Reshaping a nanobody against an ArsR-type domain

An aspartate sits on a helix just beyond a short, hydrophobic strand, offering a charge beside a greasy edge. It belongs to our target, an HTH arsR-type domain-containing protein from Alphaproteobacteria. All structures and changes in binding here are computed, and none is checked by measurement.

The target: MGRLIVLAEDLLRLLGSTNRLRIVERLVAGECSVKTLEAELAIRQPTLSQQLGELRKAGLVIDRREAQSVHYSMAPDHIEQVQRVLSALNGADAQRSHKPKSETRPVHAAQFGRVLSD

The starting nanobody: QVQLVESGGGSVQAGGSLRLSCAASGSISSFNAMAWFRQAPGKGREGVAVIGKLTAYADAVKGRFTISQDNAKNTLYLQMNSLKPEDTAMYYCAASDGPYPGSLSYLEEEMDYWGQGTQVTVSS

A model of the two together, with the target as the first chain:
Amino acid sequence: MGRLIVLAEDLLRLLGSTNRLRIVERLVAGECSVKTLEAELAIRQPTLSQQLGELRKAGLVIDRREAQSVHYSMAPDHIEQVQRVLSALNGADAQRSHKPKSETRPVHAAQFGRVLSD
Amino acid sequence: QVQLVESGGGSVQAGGSLRLSCAASGSISSFNAMAWFRQAPGKGREGVAVIGKLTAYADAVKGRFTISQDNAKNTLYLQMNSLKPEDTAMYYCAASDGPYPGSLSYLEEEMDYWGQGTQVTVSS
Repeated sequence: MGRLIVLAEDLLRLLGSTNRLRIVERLVAGECSVKTLEAELAIRQPTLSQQLGELRKAGLVIDRREAQSVHYSMAPDHIEQVQRVLSALNGADAQRSHKPKSETRPVHAAQFGRVLSD
Repeated sequence: QVQLVESGGGSVQAGGSLRLSCAASGSISSFNAMAWFRQAPGKGREGVAVIGKLTAYADAVKGRFTISQDNAKNTLYLQMNSLKPEDTAMYYCAASDGPYPGSLSYLEEEMDYWGQGTQVTVSS
């Protein structure tokens, strides 16, 4: 079955809110309770719930209830695409963490003078 | 009761274009998502495109197909350009009045209403 690929412009439009962007950046790193999101991001109620609602209505995040807590995570289908979009926005630093590997090239010293780009 | 009726299917040669329409009838609240699916002979039904808060396309049709809607007419469209024989299928309109689907891999299971389908045949 083919996977549906979200248009990048729609993601950028949805993430064009400071609060929604910060929420998504945090949730890309892993599931998080609403209480923890409020504390870490300093986004108070009812604004936090409104922004999570917009993200959930758009299908970008999902909620999970555990006893007295509500937890949010990135919808699985979107994690890789959102990561690529966020990485592109943060360009040079993200590329540094993904430097080209040294190949197992036993016969030459290609590692000198490597230039970081972007 | 929501009823969805597709039209605009037909036969066309490869490279050609068709525009599918899906008219919604009855009393309809705003849907949070509408979608086109297709089913080729002997295959499972697969998502083609979905529109709502976000728009998404199957990789095989991206750049060639465009989903759109006219809310005033309660009509969903699929513009299909550069058609290929592999696009031959029964095409179905679907809608959901729940939240925008959280998993597009299971989009079909999230749809609440379905049309009867319209046949698209693309010959080489």

Numbering runs sequentially along each chain, without an antibody scheme. The binder's CDR2 grips that aspartate, Asp10, through Thr55 and pairs backbones with target Ile5 and Leu7. CDR3 reaches across target Gly59, Asp77 and His78. Each mutant is compared with its parent, the best design so far.

Q: What does K53I+S103G+L107M do to the starting design?

A: Predicted affinity rises sharply, and this becomes the parent. In CDR2, Lys53 gives up a salt bridge with target Glu54, while Ile53 rests against target Lys57 and Ala58. In CDR3, Gly103 drops serine's hydrogen bond to target Asp77, and Met107 keeps leucine's contact with target Leu4. Binder Val50 and Pro99 gain packing. Nonpolar contact may outweigh exposed polar bonds here, but the three replacements share the credit.

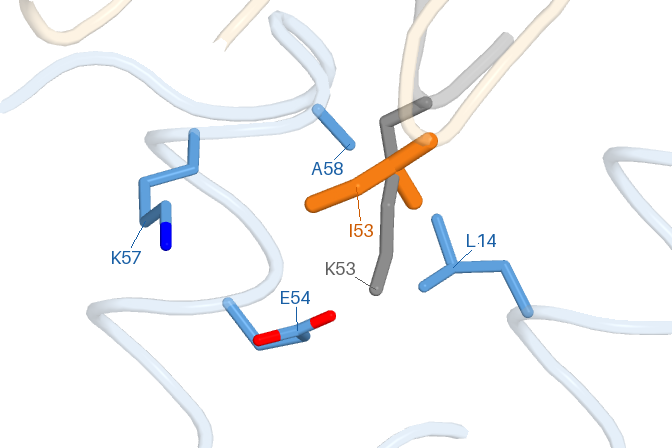
K53I near target Leu14, Glu54, Lys57 and Ala58, with the old side chain gray, the new one orange and target residues blue. Throughout, dashed lines are the polar contacts of just the one model drawn; the text goes by what most predictions agree on, which may be fewer bonds.

Q: How does Y57I+G102L fare?

A: It brings a large fall in predicted affinity. Binder Ile57 keeps the backbone bond to target Ile5 but lacks tyrosine's contact with Leu7. Leu102 finds no lasting partner where glycine grazed target Ile62, and binder Pro99 leaves target Arg56. New contacts from binder Asp59 apparently cannot compensate.

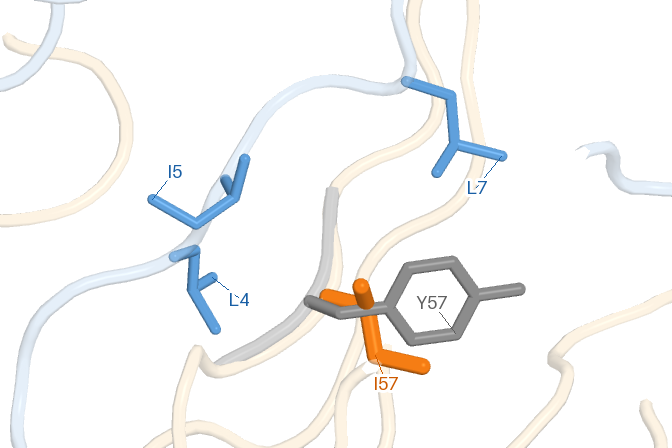
Y57I with target Leu4, Ile5 and Leu7.

Q: And L54N+Y100N+G102I?

A: Predicted affinity falls steeply, and no reliable bound model emerges. The parent's Leu54 nestles among target Val6, Leu11, Leu14, Ala58 and Leu60, a greasy patch unlikely to suit polar asparagine. CDR3 also loses the ring lying on target Gly59 and a flexible glycine, so the cause is unresolved.

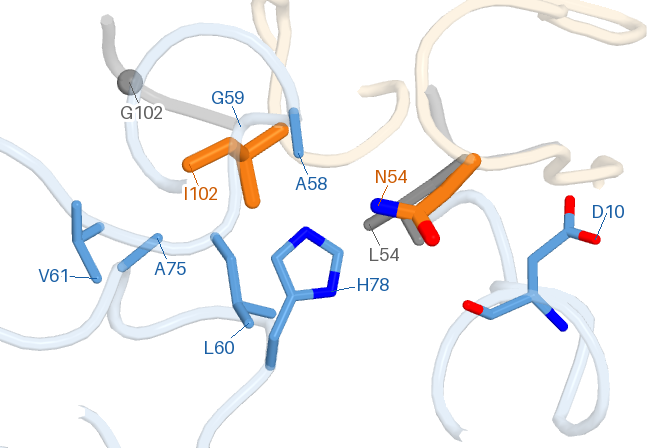
L54N and G102I with target residues including Asp10, Ala58, Leu60 and His78.

Q: What happens with A56Y alone?

A: The fall in predicted affinity is large. In the parent, CDR2's small Ala56 lies against target Leu4 and Val6. The mutant cannot be placed confidently, so we can only infer that the ring fits poorly in these surroundings.

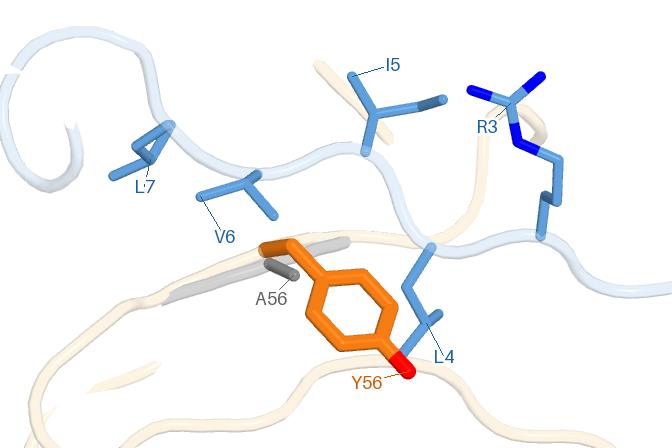
A56Y beside the target segment from Arg3 to Leu7.

Q: What about N32L+A56H+L104R?

A: Predicted affinity falls a long way, with no dependable pose. Leucine cannot reproduce the hydrogen bond from CDR1's Asn32 to the backbone of target Lys57. Histidine brings a polar ring to Ala56's hydrophobic contact, and arginine puts charge where Leu104 meets target His78. Any of these could be responsible.

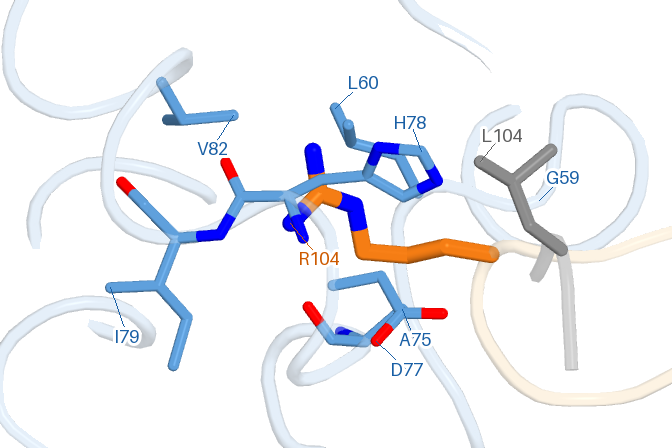
L104R with target residues including Gly59, Ala75, Asp77 and His78.

Q: Where does Y100K take us?

A: Predicted affinity rises, and Lys100 is carried forward. Tyr100 lay on target Gly59, whereas lysine only brushes Arg56 and Asp63. The benefit probably comes from CDR3 resettling: Gly102 bonds through its backbone to target Asp63, Ser105 moves onto Gly59, and Tyr106 bonds to the backbone of Ala58. Some loop contacts with target Leu4, Asp77 and His78 disappear in exchange.

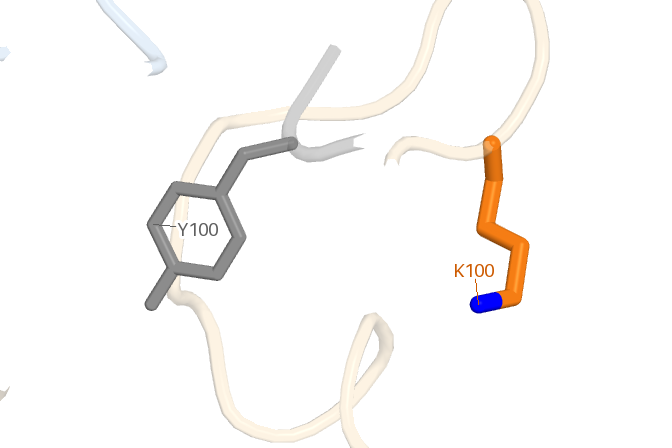
Y100K, with no target residue close enough to be drawn.

Q: What follows from I53L+Y57W?

A: A steep fall in predicted affinity, without a trustworthy pose. Both CDR2 replacements look conservative, yet leucine shifts the branch point against target Lys57 and Ala58, and tryptophan enlarges the ring beside target Leu7. Shape may matter at either spot.

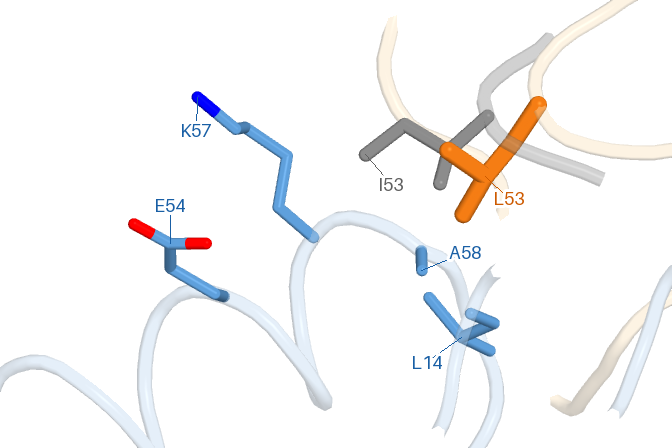
I53L with target Leu14, Glu54, Lys57 and Ala58.

Q: Suppose two starting residues return, as I53K+M107L?

A: Predicted affinity falls sharply, even though Lys53 restores the salt bridge with target Glu54 and still touches Lys57 and Ala58. Met107 rested on target Met1, while Leu107 only skims Leu4. CDR3 loses its hold on target Arg56, Gly59 and Asp63, regaining contact around Asp77 and His78. At least one of binder Ile53 and Met107 evidently matters.

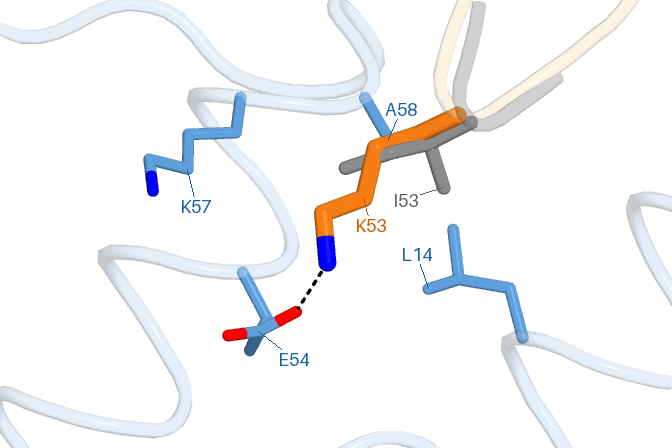
I53K with target Leu14, Glu54, Lys57 and Ala58.

Q: How does A56Y behave in the parent carrying Lys100?

A: Again predicted affinity falls heavily, and the pose is uncertain. The changes around Lys100 seem insufficient to accommodate tyrosine where alanine meets target Leu4 and Val6.

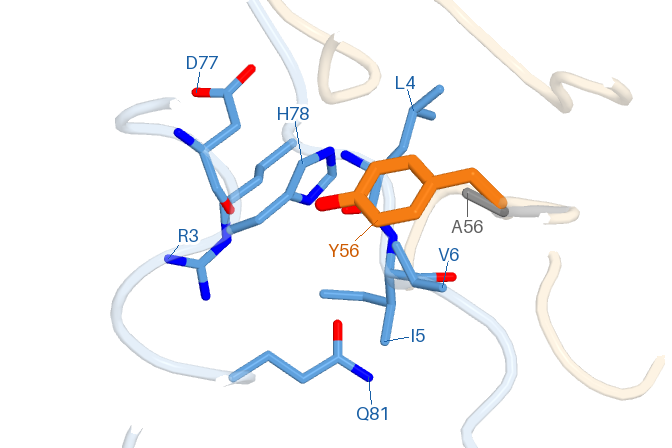
A56Y with target residues including Leu4, Val6, Asp77 and His78.

Q: What is the effect of P99G?

A: Predicted affinity falls, though less drastically. CDR3's Pro99 leans on target Arg56 and Lys57, while glycine holds nothing steadily. Binder Asn32, Gly102 and Ser105 lose contacts too, suggesting that proline's rigid ring also organizes its surroundings.

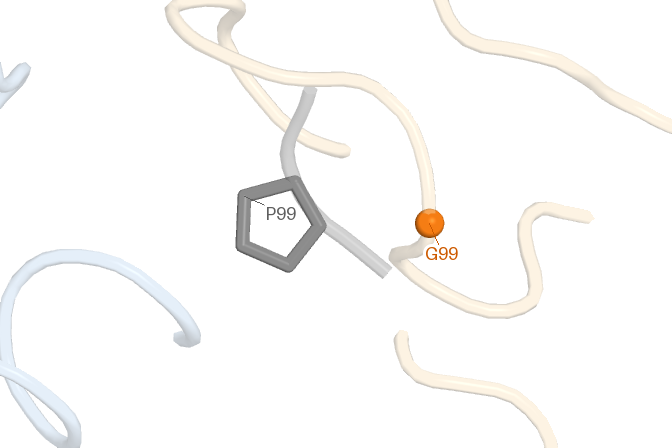
P99G, with no target residue near enough to be shown.

Q: How does Y57S+S105Q compare?

A: There is a large fall in predicted affinity and no convincing pose. Serine at binder position 57 removes the ring covering target Leu7. Glutamine lengthens the side chain where Ser105 sits against target Gly59 and bonds to its backbone. Lost packing and crowding are both plausible.

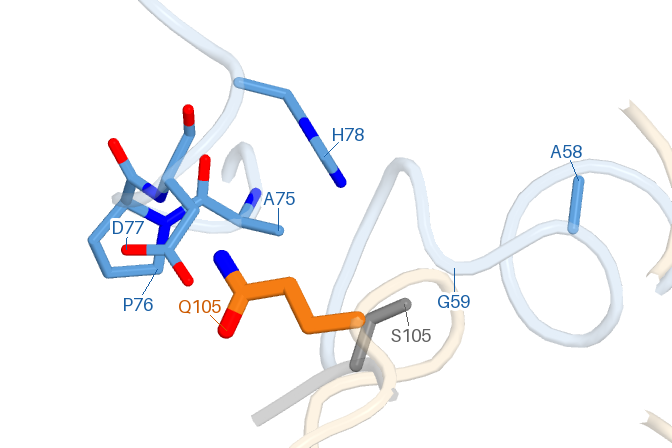
S105Q with target residues including Ala58, Gly59, Asp77 and His78.

Q: What do two asparagines do in K100N+S105N?

A: Predicted affinity falls markedly. Asn100, like lysine, makes only glancing contact, but Asn105 loses serine's hold on target Gly59. Hydrogen bonds from binder Asn32, Gly102 and Tyr106 vanish as well. The loop seems to slip, though neither replacement is tested alone.

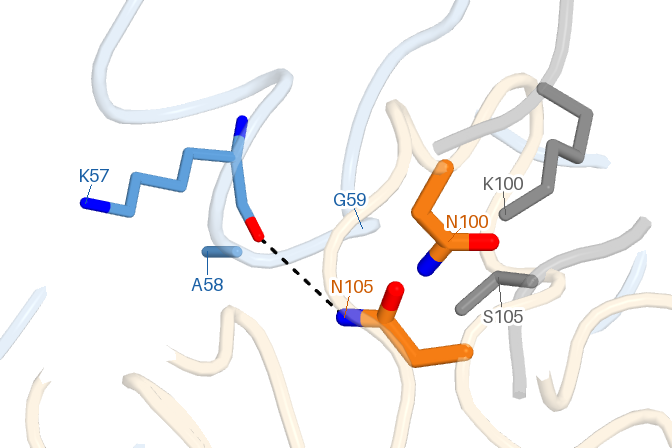
S105N and K100N with target Lys57, Ala58 and Gly59.

Q: What comes of I53Y?

A: Predicted affinity falls far below the parent's. Tyr53 keeps contact with target Ala58 and gains a backbone hydrogen bond to Arg13, but leaves Lys57, while binder Ser105 stops packing against Gly59. This single replacement suggests that compact isoleucine fits the helix surface better than a ring.

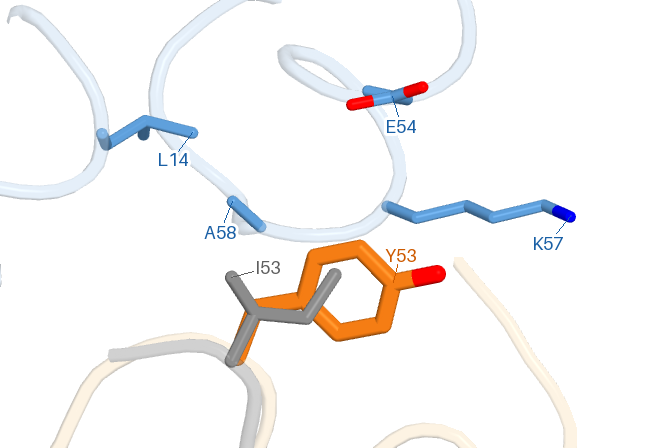
I53Y with target Leu14, Glu54, Lys57 and Ala58.

Q: What happens with A56Y+S105P?

A: Predicted affinity rises, giving a new parent. Tyr56 keeps alanine's contacts with target Leu4 and Val6, reaches His78 and hydrogen-bonds to the backbone of Ala58, which binder Tyr106 releases. Pro105 stays on target Gly59 without serine's hydrogen bond, and Leu104 settles against Gly59 and Ala75. Binder Val50 and Tyr57 give up some packing.

A56Y alone lowers predicted affinity in this same parent, so proline makes the difference, perhaps by reshaping CDR3 to admit the ring. Proline's effect alone is unknown.

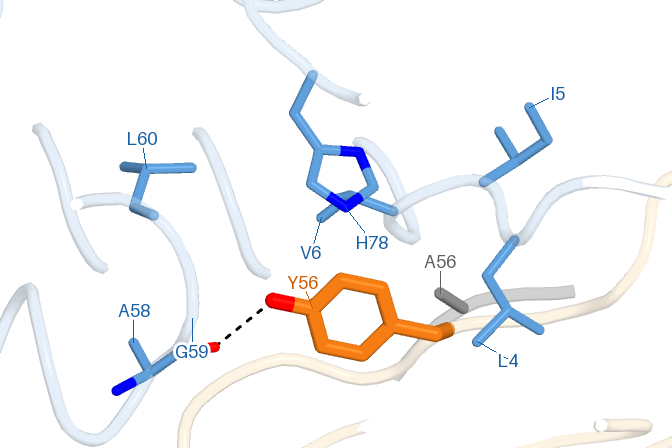
A56Y with target residues including Leu4, Val6, Ala58 and His78.

Q: What does I53R+Y56L+K100G do?

A: Predicted affinity falls steeply, leaving no credible pose. Arginine brings positive charge beside target Lys57, leucine cannot make Tyr56's hydrogen bond to target Ala58, and glycine may loosen CDR3. Their separate costs are unknown.

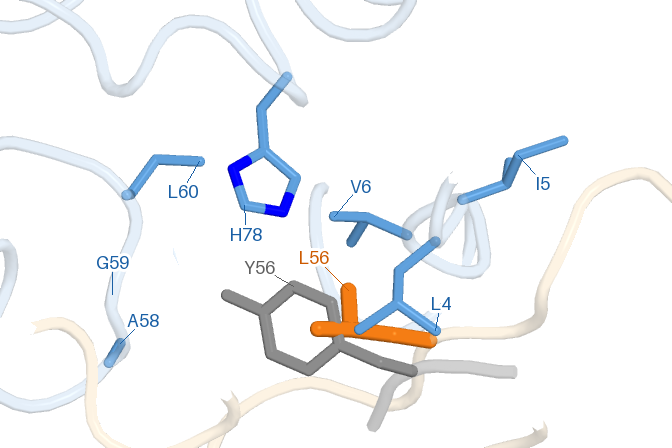
Y56L with target residues including Leu4, Val6, Ala58 and His78.

The best design overall is K53I+A56Y+Y100K+S103G+S105P+L107M, with a confidently modelled interface and predicted affinity far above the start.

Its sequence: QVQLVESGGGSVQAGGSLRLSCAASGSISSFNAMAWFRQAPGKGREGVAVIGILTYYADAVKGRFTISQDNAKNTLYLQMNSLKPEDTAMYYCAASDGPKPGGLPYMEEEMDYWGQGTQVTVSS

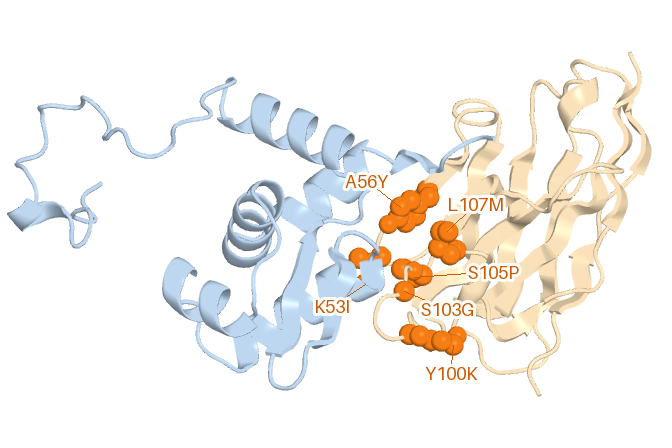
The final complex, with the target pale blue, the binder pale orange and the side chains that differ from the start as orange spheres.

What does this target want? The predictions favor a CDR2 that pairs backbones with target Arg3, Ile5 and Leu7 through binder Asp59, Tyr57 and Thr55, with the threonine also bonding to target Asp10. They favor hydrophobic Leu54 against target Val6 and Leu14, and compact Ile53 against Lys57 and Ala58, with binder Asn32 bonding to the backbone of that lysine. Tyr56 bridges target Leu4, Ala58 and His78, but is favored only alongside Pro105.

In CDR3, they favor rigid Pro99 against target Arg56 and Lys57, lysine over tyrosine at position 100, and Gly102 offering its backbone to target Asp63. Binder Leu104, Pro105 and Tyr106 cover target Gly59 with nonpolar surface.

The predictions argue against tyrosine at binder position 53, glycine at 99, and trading packing for the salt bridge to target Glu54. Charge at 53, polarity at 54, substitutes for Tyr57, bulk at 102 and amides at 105 also look unfavorable, though each is seen only in combination.